Side-chain swaps in a minibinder against a Benincaseae CCHC-type zinc finger protein

The starting design was a 65-residue minibinder that laid two helices against a CCHC-type zinc finger protein from Benincaseae, possibly just one domain of it.

Target: MTTAKEVWDTLQKKYDTEEARLKKYAISQYLRYQMTDDKFVEAQSHEIQKIAHEIISEGMPLDDQFQVAVIIDKLPPLWKDFKNTLRHKTKEFLLESLITRLMIEEEVRKQDKKEEVNAIPKKKPTVVLKSDLKPKGNKMK

Starting binder: DDDDDDDDDKKILKAIFMLALQEYLEQLKKEVKSNDDDDEDESAFKKYLIKLAEKWLKKLEKESS

Backbone model:
């Protein structure tokens, strides 16, 4: 009985259609947010949370599991492997623990980038000195 | 004054959210339907999102009726 048309008719009776469109636009921005690789995930996740918090403060409680799922879905393309890791554990995250995990991962990526710049050119050592070499074998399974 | 003014404001926000959520649901379903042989984890995650959104829509519909 409560269709989208009935909802729209109610809005036109009570509110200016411009105000209703602005609110719908804000909610749509939350749902359609997409992170990009040219900004830190920390900043982008804060932006998503800020929009969500504004929706909640207007009186619409957002489900925590939905917020977790949205953030994971919106991770940028370079984070695809990490995103797949999170998909197996989505139900176990709270929003707070997800954000902490993202910031840890981003710090690791920043550290790896600094080490690559400072690293001496790769040598093929015959000895295991200070780090365990990852075997990158040719075997395919 | 300001604490009992509007059930109407909350109803309108809820209605706007339900509209936006329905549009989002349709987009997710199109993405799952057109998913080829990409990662099965991506398809499963989109289906999980769809399930969450549908559950939430039903909850909101109950409260407005």
């Amino acid at each position: 009985m409560t269709t989208a048309k009935e909802v729209w008719d109610t809005l036109q009776k009570k509110y200016d259609t411009e105000e209703a469109r602005l609110k719908k636009y804000a909610i749509s921005q939350y749902l359609r947010y997409q992170m990009t690789d040219d900004k830190f995930v920390e900043a982008q996740s804060h932006e998503i949370q800020k929009i969500a918090h504004e929706i909640i403060s207007e009186g619409m409680p957002l489900d925590d599991q939905f917020q977790v799922a949205v953030i994971i879905d919106k991770l940028p393309p370079l984070w695809k492997d990490f995103k797949n890791t999170l998909r197996h554990k989505t139900k176990e995250f709270l929003l707070e623990s997800l954000i902490t995990r993202l910031m840890i991962e981003e710090e690791v990526r920043k550290q790896d980038k600094k080490e690559e710049v400072n690293a001496i050119p790769k040598k093929k050592p015959t000895v295991v000195l200070k780090s365990d070499l990852k075997p990158k074998g040719n075997k395919m399974k | 004054d300001d604490d009992d003014d509007d059930d109407d404001d909350k109803k309108i926000l809820k209605a706007i959210f339900m509209l936006a959520l329905q549009e989002y649901l349709e987009q997710l379903k199109k993405e799952v339907k057109s998913n080829d042989d990409d990662d099965e984890d991506e398809s499963a995650f989109k289906k999980y999102l769809i399930k969450l959104a549908e559950k939430w829509l039903k909850k909101l519909e109950k409260e407005s009726s």

The binder's first helix set Leu13, Phe17 and Tyr24 along a mostly nonpolar stretch of the target that included Ile27, Leu31 and Met60. The second brought Phe45, Leu49, Leu52 and Trp56 against the target's Leu62, Phe66, Ala69 and Ile72. All structures and binding effects here were computed, and none was measured. Each trial altered the binder and was compared with the reference, the best design up to that point.

Trial 1. The swaps were aspartate 6 to glutamate, glutamate 23 to glutamine and leucine 60 to lysine. Asp6 had no lasting contact, Glu23 paired with target Lys24, and Leu60 rested on target Met60. Binding was predicted to weaken, and the binder could not be placed reliably. Losing a salt bridge and putting a charge beside methionine were both plausible costs.

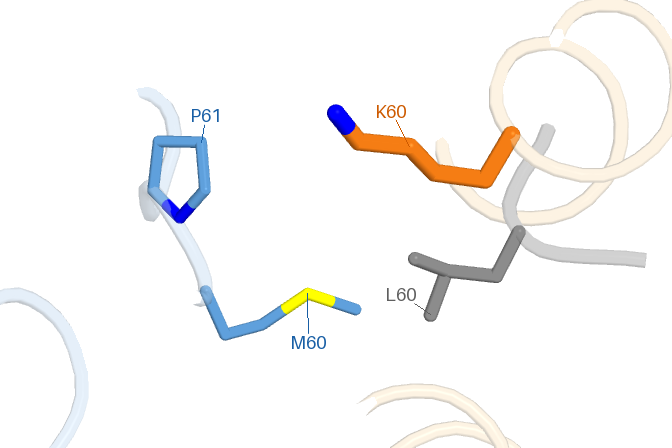
Leucine 60 to lysine near target Met60 and Pro61, with the old side chain gray, the new one orange and target residues blue. Here and below, any dashes link polar atoms that lie close in one sampled model; the text follows the consensus of the predictions, so the two can differ.

Trial 2. Aspartate 6 went to asparagine, leucine 13 to arginine, lysine 14 to aspartate and lysine 46 to glutamate. Asp6 was free, Leu13 touched target Glu58, Gly59 and Met60, Lys14 touched target Met60, and Lys46 paired with target Asp73. The set was predicted to weaken binding. Arg13 hydrogen-bonded to the backbone of target Glu58, but Asp14 lost contact and Glu46 sat close to target Asp73, where repulsion may have contributed.

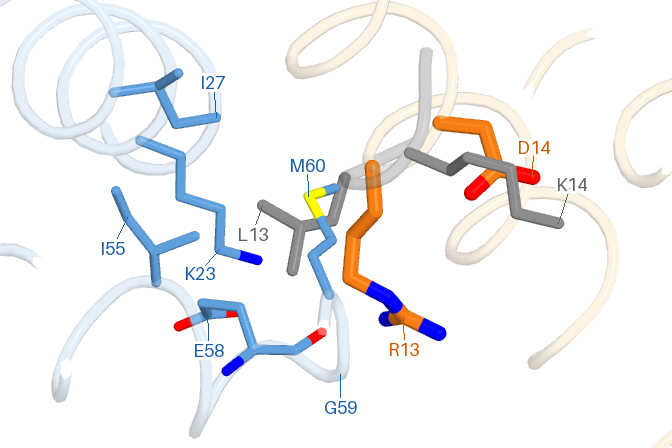
Leucine 13 to arginine and lysine 14 to aspartate, near target Glu58, Gly59 and Met60.

Trial 3. The swaps were leucine 13 to alanine, isoleucine 16 to arginine, glutamate 42 to asparagine and tyrosine 48 to tryptophan. Leu13 lay along target residues 58 to 60, Ile16 met target Ala20, Lys23 and Lys24, Glu42 was free, and Tyr48 touched target Thr90. Predicted binding hardly moved. Ala13, Arg16 and Asn42 only grazed the target, while the larger Trp48 reached its Ala69, Thr90 and Lys91, so gains and losses may have cancelled.

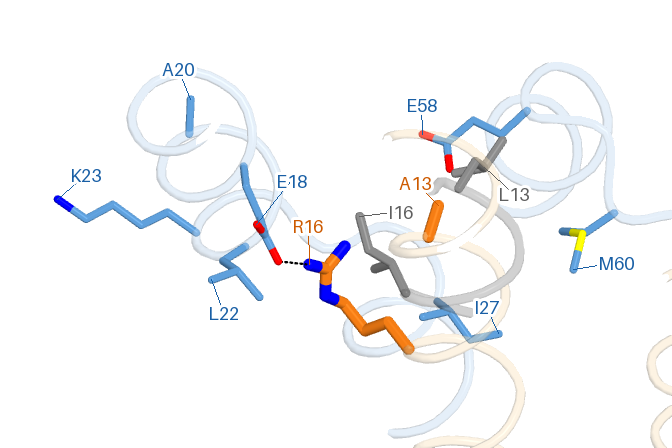
Isoleucine 16 to arginine and leucine 13 to alanine, near target Lys23, Ile27 and Glu58.

Trial 4. Aspartate 6, which had no steady partner, went to isoleucine, and lysine 14, which lay on target Met60, went to methionine. No real change in binding was predicted. Ile6 stayed free and Met14 kept the contact, suggesting that it depended on a long side chain more than on charge.

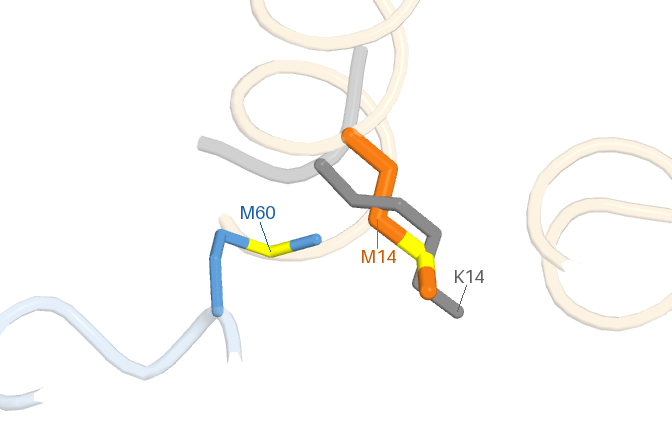
Lysine 14 to methionine beside target Met60.

Trial 5. Alanine 20 went to phenylalanine, leucine 21 to isoleucine, leucine 49 to phenylalanine and leucine 52 to aspartate. On the target, Ala20 touched Ile27, Leu21 brushed Leu31 and Phe66, Leu49 met Ala69 and Asp73, and Leu52 met Gln65 and Phe66. Binding was predicted to weaken sharply, and no dependable complex emerged. A charge against target Phe66 or crowding at binder position 20 could have been responsible, but no swap was isolated.

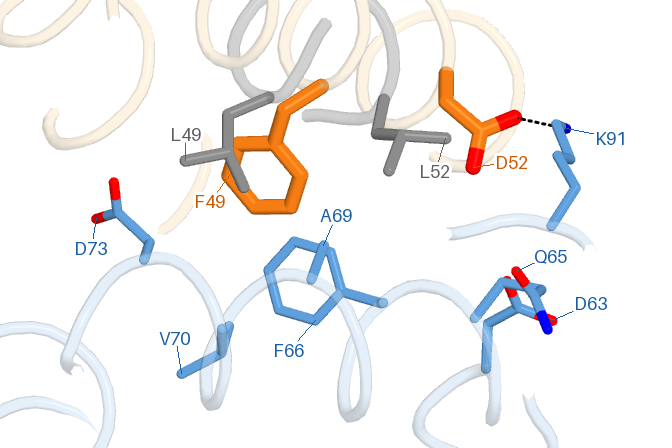
Leucine 49 to phenylalanine and leucine 52 to aspartate, near target Gln65, Phe66, Ala69 and Asp73.

Trial 6. The swaps were aspartate 9 to tyrosine and glutamate 63 to methionine. Asp9 hydrogen-bonded to target Tyr15, and Glu63 had no partner. The pair was predicted to strengthen binding and became the reference. Tyr9 hydrogen-bonded to target Glu19 and Glu58, while Met63 settled on target Pro61, which binder Trp56 now also engaged. A hydrogen-bond donor near acids and a nonpolar chain on proline both made chemical sense, and either may have helped.

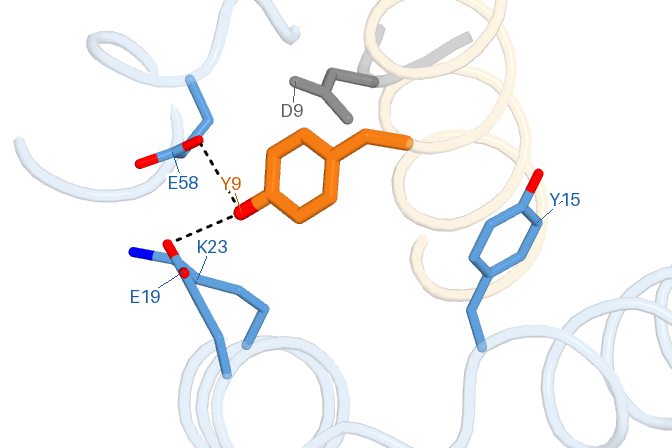
Aspartate 9 to tyrosine among target Tyr15, Glu19, Lys23 and Glu58.

Trial 7. Tyrosine 9 went to tryptophan and tyrosine 48 to glutamine. Tyr9 held its bonds to target Glu19 and Glu58, and Tyr48 bonded to target Gln65 while covering Thr90 and Lys91. The prediction was for weaker binding. Trp9 leaned on target Glu19 and Lys23 without those bonds, and Gln48 only skimmed the surface. New salt bridges from binder Asp41 and Glu42 apparently did not compensate.

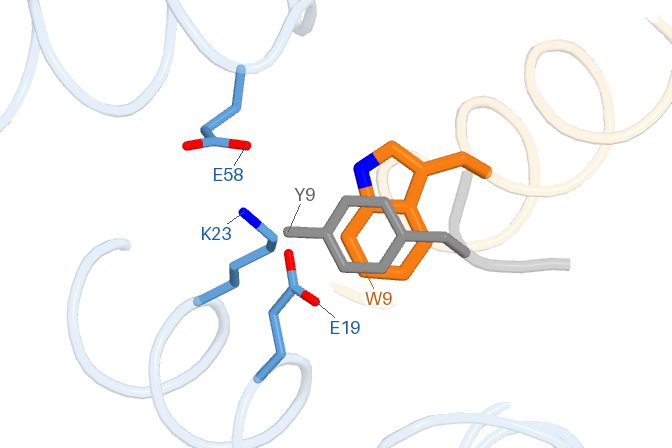
Tyrosine 9 to tryptophan near target Glu19, Lys23 and Glu58.

Trial 8. The swaps were aspartate 8 to glutamate and isoleucine 16 to phenylalanine. Asp8 paired with target Lys14, and Ile16 touched target Ala20 and Lys24. Predicted binding stayed about level. Glu8 kept the salt bridge, and Phe16 spread over target Ala4, Val7, Trp8, Lys24 and Ile27. Binder Tyr9 lost its bond to target Glu58, possibly offsetting the broader contact.

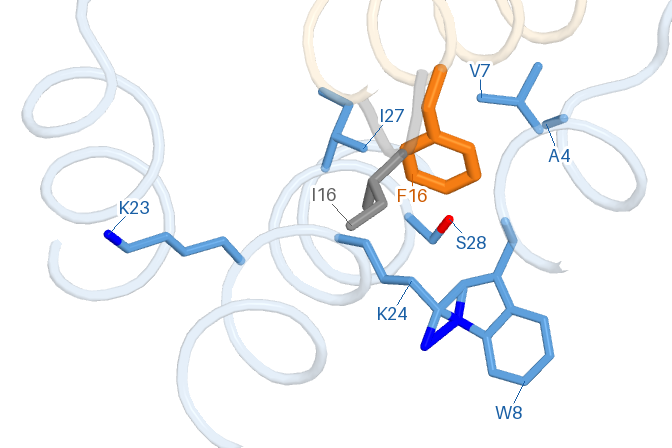
Isoleucine 16 to phenylalanine among target Ala4, Val7, Trp8, Lys24 and Ile27.

Trial 9. Isoleucine 16 to phenylalanine was combined with aspartate 36 to glycine. Ile16 sat on target Ala20 and Lys24, and Asp36 lay free in the binder's loop. This left predicted binding essentially unchanged. Phe16 met target Trp8, Lys24 and Ile27, Gly36 touched nothing, and binder Tyr9 again let go of target Glu58. The site seemed to accept a ring without rewarding it.

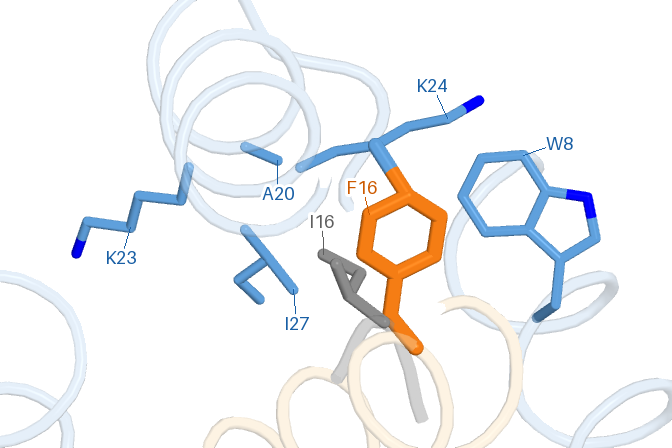
Isoleucine 16 to phenylalanine near target Trp8, Lys24 and Ile27.

Trial 10. Tyrosine 24 went to glutamine, leucine 49 to glutamate and leucine 52 to asparagine. All three old residues touched target Phe66, with Tyr24 also on target Leu31 and Leu49 on target Ala69 and Asp73. A large loss of binding was predicted, with no trustworthy placement of the binder. Polar groups had probably stripped the hydrophobic cover from Phe66, and Glu49 may also have repelled Asp73.

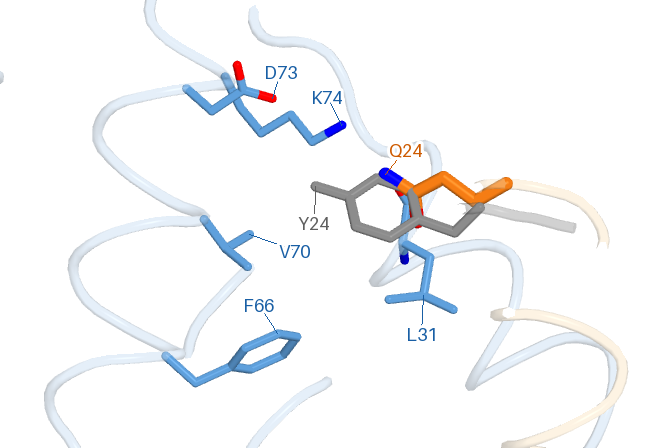
Tyrosine 24 to glutamine near target Leu31, Phe66 and Asp73.

Trial 11. The swaps were lysine 11 to glutamate, glutamate 42 to methionine and phenylalanine 45 to lysine. Lys11 was free, Glu42 lay against target Arg87, and Phe45 contacted target Ala69, Ile72, Asp73, Arg87 and Thr90. Together they were predicted to weaken binding. Glu11 stayed free, Met42 moved to target Lys83, and Lys45 retained only target Ile72. A thin, charged chain probably could not fill the space the ring had occupied.

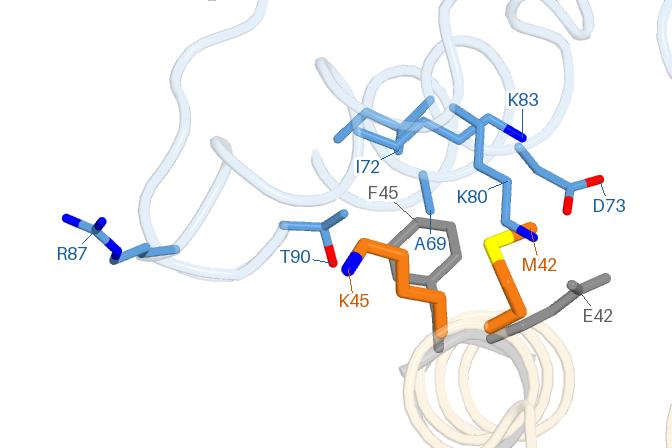
Phenylalanine 45 to lysine and glutamate 42 to methionine, near target Ile72, Lys83 and Arg87.

Trial 12. Glutamine 22, which brushed target Ala4, went to methionine, and tyrosine 24, on target Leu31 and Phe66, went to isoleucine. Binding was predicted to remain much the same. The binder shifted, leaving Met22 free and Ile24 against target Ile27, Ser28 and Leu31. New packing along the first helix may have balanced the loss of binder Glu23's salt bridge to target Arg32.

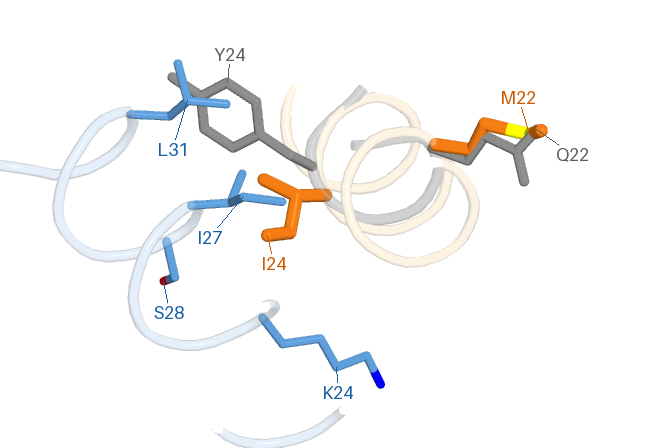
Tyrosine 24 to isoleucine and glutamine 22 to methionine near target Ile27, Ser28 and Leu31, with the old binder laid onto the new pose.

Trial 13. The swaps were phenylalanine 17 to methionine and glutamine 22 to leucine. Phe17 touched target Ile27 and Met60, and Gln22 grazed target Ala4. The predicted effect on binding was negligible. Leu22 made no contact, and Met17 met target Ile27 and Ile55, suggesting that a flexible nonpolar chain could stand in for the ring.

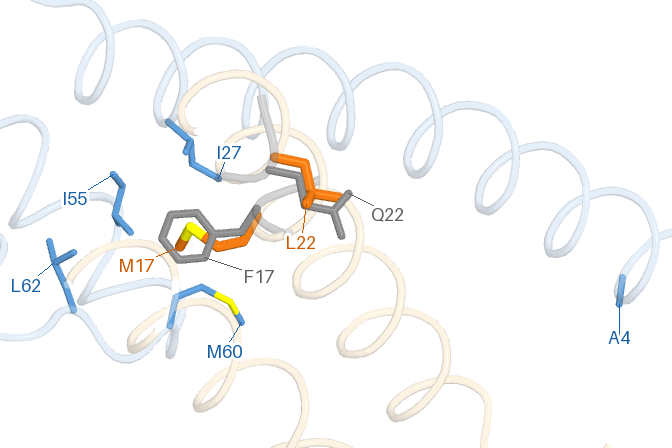
Phenylalanine 17 to methionine and glutamine 22 to leucine, with target Ala4, Ile27, Ile55 and Met60.

Trial 14. Aspartate 8 went to glutamate, isoleucine 16 to phenylalanine and tyrosine 24 to phenylalanine. On the target, Asp8 paired with Lys14, Ile16 touched Ala20 and Lys24, and Tyr24 touched Leu31 and Phe66. Predicted binding held steady. Glu8 came free, Phe16 met target Lys24 and Ser28, and Phe24 kept both of tyrosine's partners, so the hydroxyl appeared dispensable.

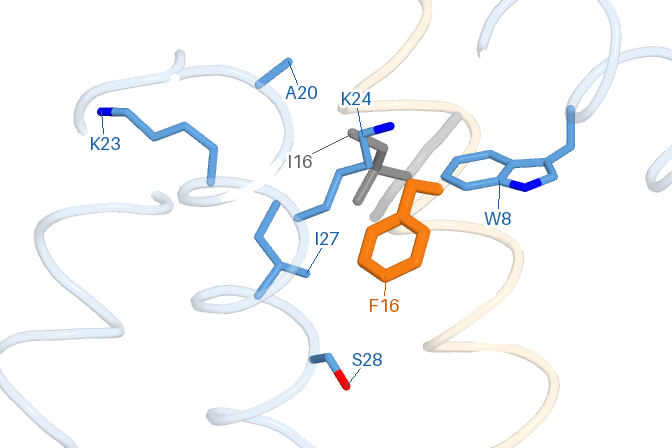
Isoleucine 16 to phenylalanine near target Lys24, Ile27 and Ser28.

Trial 15. The swaps were aspartate 8 to glutamate, leucine 49 to phenylalanine and tryptophan 56 to glutamine. Asp8 paired with target Lys14, and Leu49 touched target Phe66, Ala69 and Asp73. Trp56 bonded to the backbone of target Pro61 and lay against that residue, Leu62 and Phe66. Stronger binding was predicted, and all three swaps entered the reference. Phe49 added target Val70, while Gln56 bonded to the backbone of target Pro61 and Asp63 and still touched Leu62 and Phe66. Glu8 was free, and binder Lys10 gained a salt bridge to target Glu58. Fuller packing and an amide suited to exposed backbone were likely explanations, since Glu8 had accompanied no gain in trials 8 and 14.

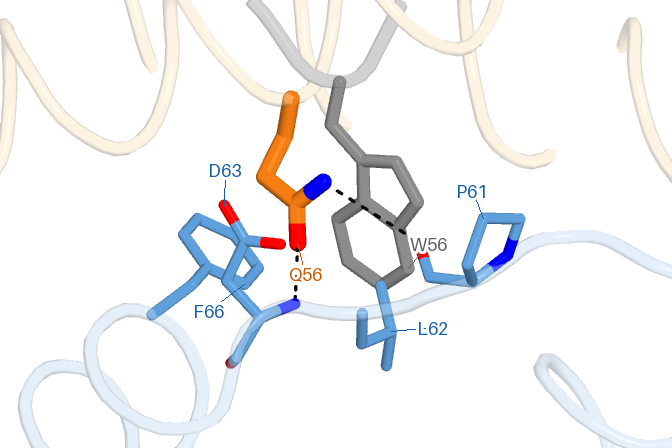
Tryptophan 56 to glutamine beside target Pro61, Leu62, Asp63 and Phe66.

Trial 16. Aspartate 5 went to glutamate, lysine 14 to arginine, leucine 19 to lysine and tyrosine 24 to phenylalanine. Asp5 and Leu19 were free, and Lys14 touched target Met60. Tyr24 now touched target Leu31 and Lys74 and bonded to target Asp73. The combination was predicted to strengthen binding and was carried forward as the reference. Glu5 and Lys19 stayed free, Arg14 kept target Met60, and Phe24 kept only target Leu31. Binder Lys59 reached target Pro61, while binder Lys46 lost its salt bridge to target Asp73. These contacts did not explain the gain.

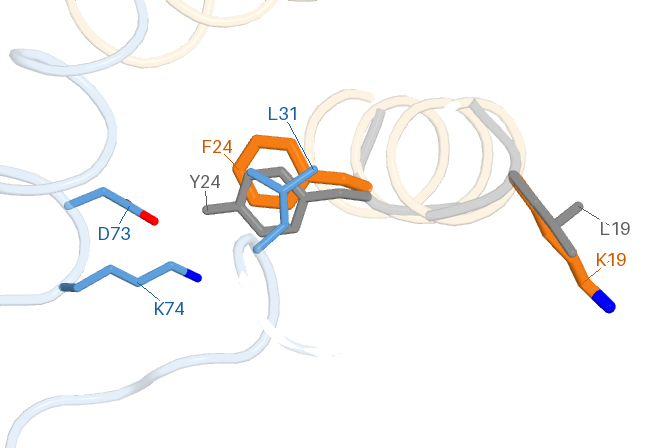
Tyrosine 24 to phenylalanine and leucine 19 to lysine, with target Leu31, Asp73 and Lys74.

Trial 17. The swaps were phenylalanine 17 to glutamate, leucine 21 to phenylalanine and lysine 59 to proline. Phe17 nestled among target Ile27, Tyr30, Ile55, Met60 and Leu62. Leu21 touched target Leu31 and Phe66, and Lys59 touched target Pro61 and paired with target Asp63. Predicted binding fell steeply. The binder shifted, and although Phe21 gained neighbors, Glu17 kept only target Ile27 and approached the like-charged Glu58. Pro59 lost contact. An acid in a hydrophobic pocket and a proline within a helix were both likely liabilities.

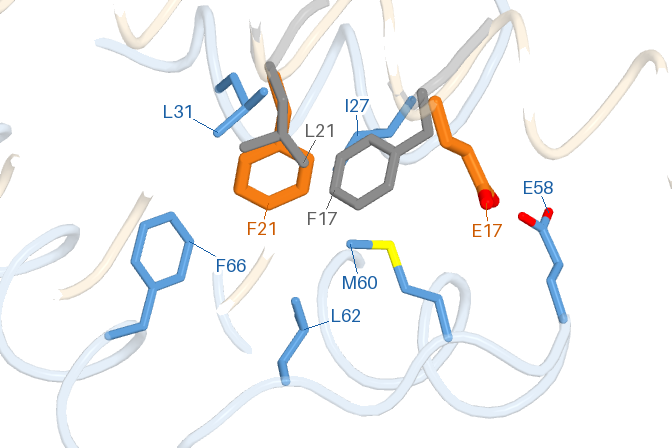
Phenylalanine 17 to glutamate and leucine 21 to phenylalanine near target Ile27, Glu58, Met60 and Phe66, with the old binder laid onto the new pose.

The best design was that of trial 16, which also carried the swaps of trials 6 and 15. It was predicted to bind far more strongly than the start, with a confidently modelled interface.

Final binder: DDDDEDDEYKKILRAIFMKALQEFLEQLKKEVKSNDDDDEDESAFKKYFIKLAEKQLKKLEKMSS

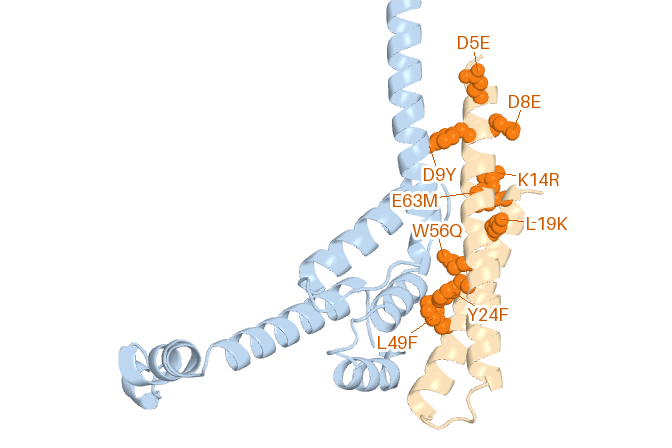
The final complex, with the target pale blue, the binder pale orange and side chains that differ from the start as orange spheres.

The predictions favored a hydrophobic center, although most evidence came from combined swaps. Binder position 17 suited phenylalanine or methionine against target Ile27 and Ile55. Leu21, Phe49 and Leu52 covered target Phe66, and a nonpolar residue at 24 met target Leu31. Rings at 45 and 48 suited the surface around target Ala69 and Thr90.

At the edges, the favored design used Tyr9 against target Ala20 and Lys24, and Gln56 to bond to the target's loop backbone. Long chains at 14, 60 and 63 covered target Met60 and Pro61. Binder Lys10, Glu23 and Glu42 paired with target Glu58, Arg32 and Arg87 respectively, and binder Lys55 and Lys59 with target Asp63. Extra bulk at 16 brought no predicted gain. The predictions argued against charged or strongly polar residues at 17, 45, 49 and 52, against acids facing target Glu58 or Asp73, and, more tentatively, against lysine at 60 or proline in the second helix.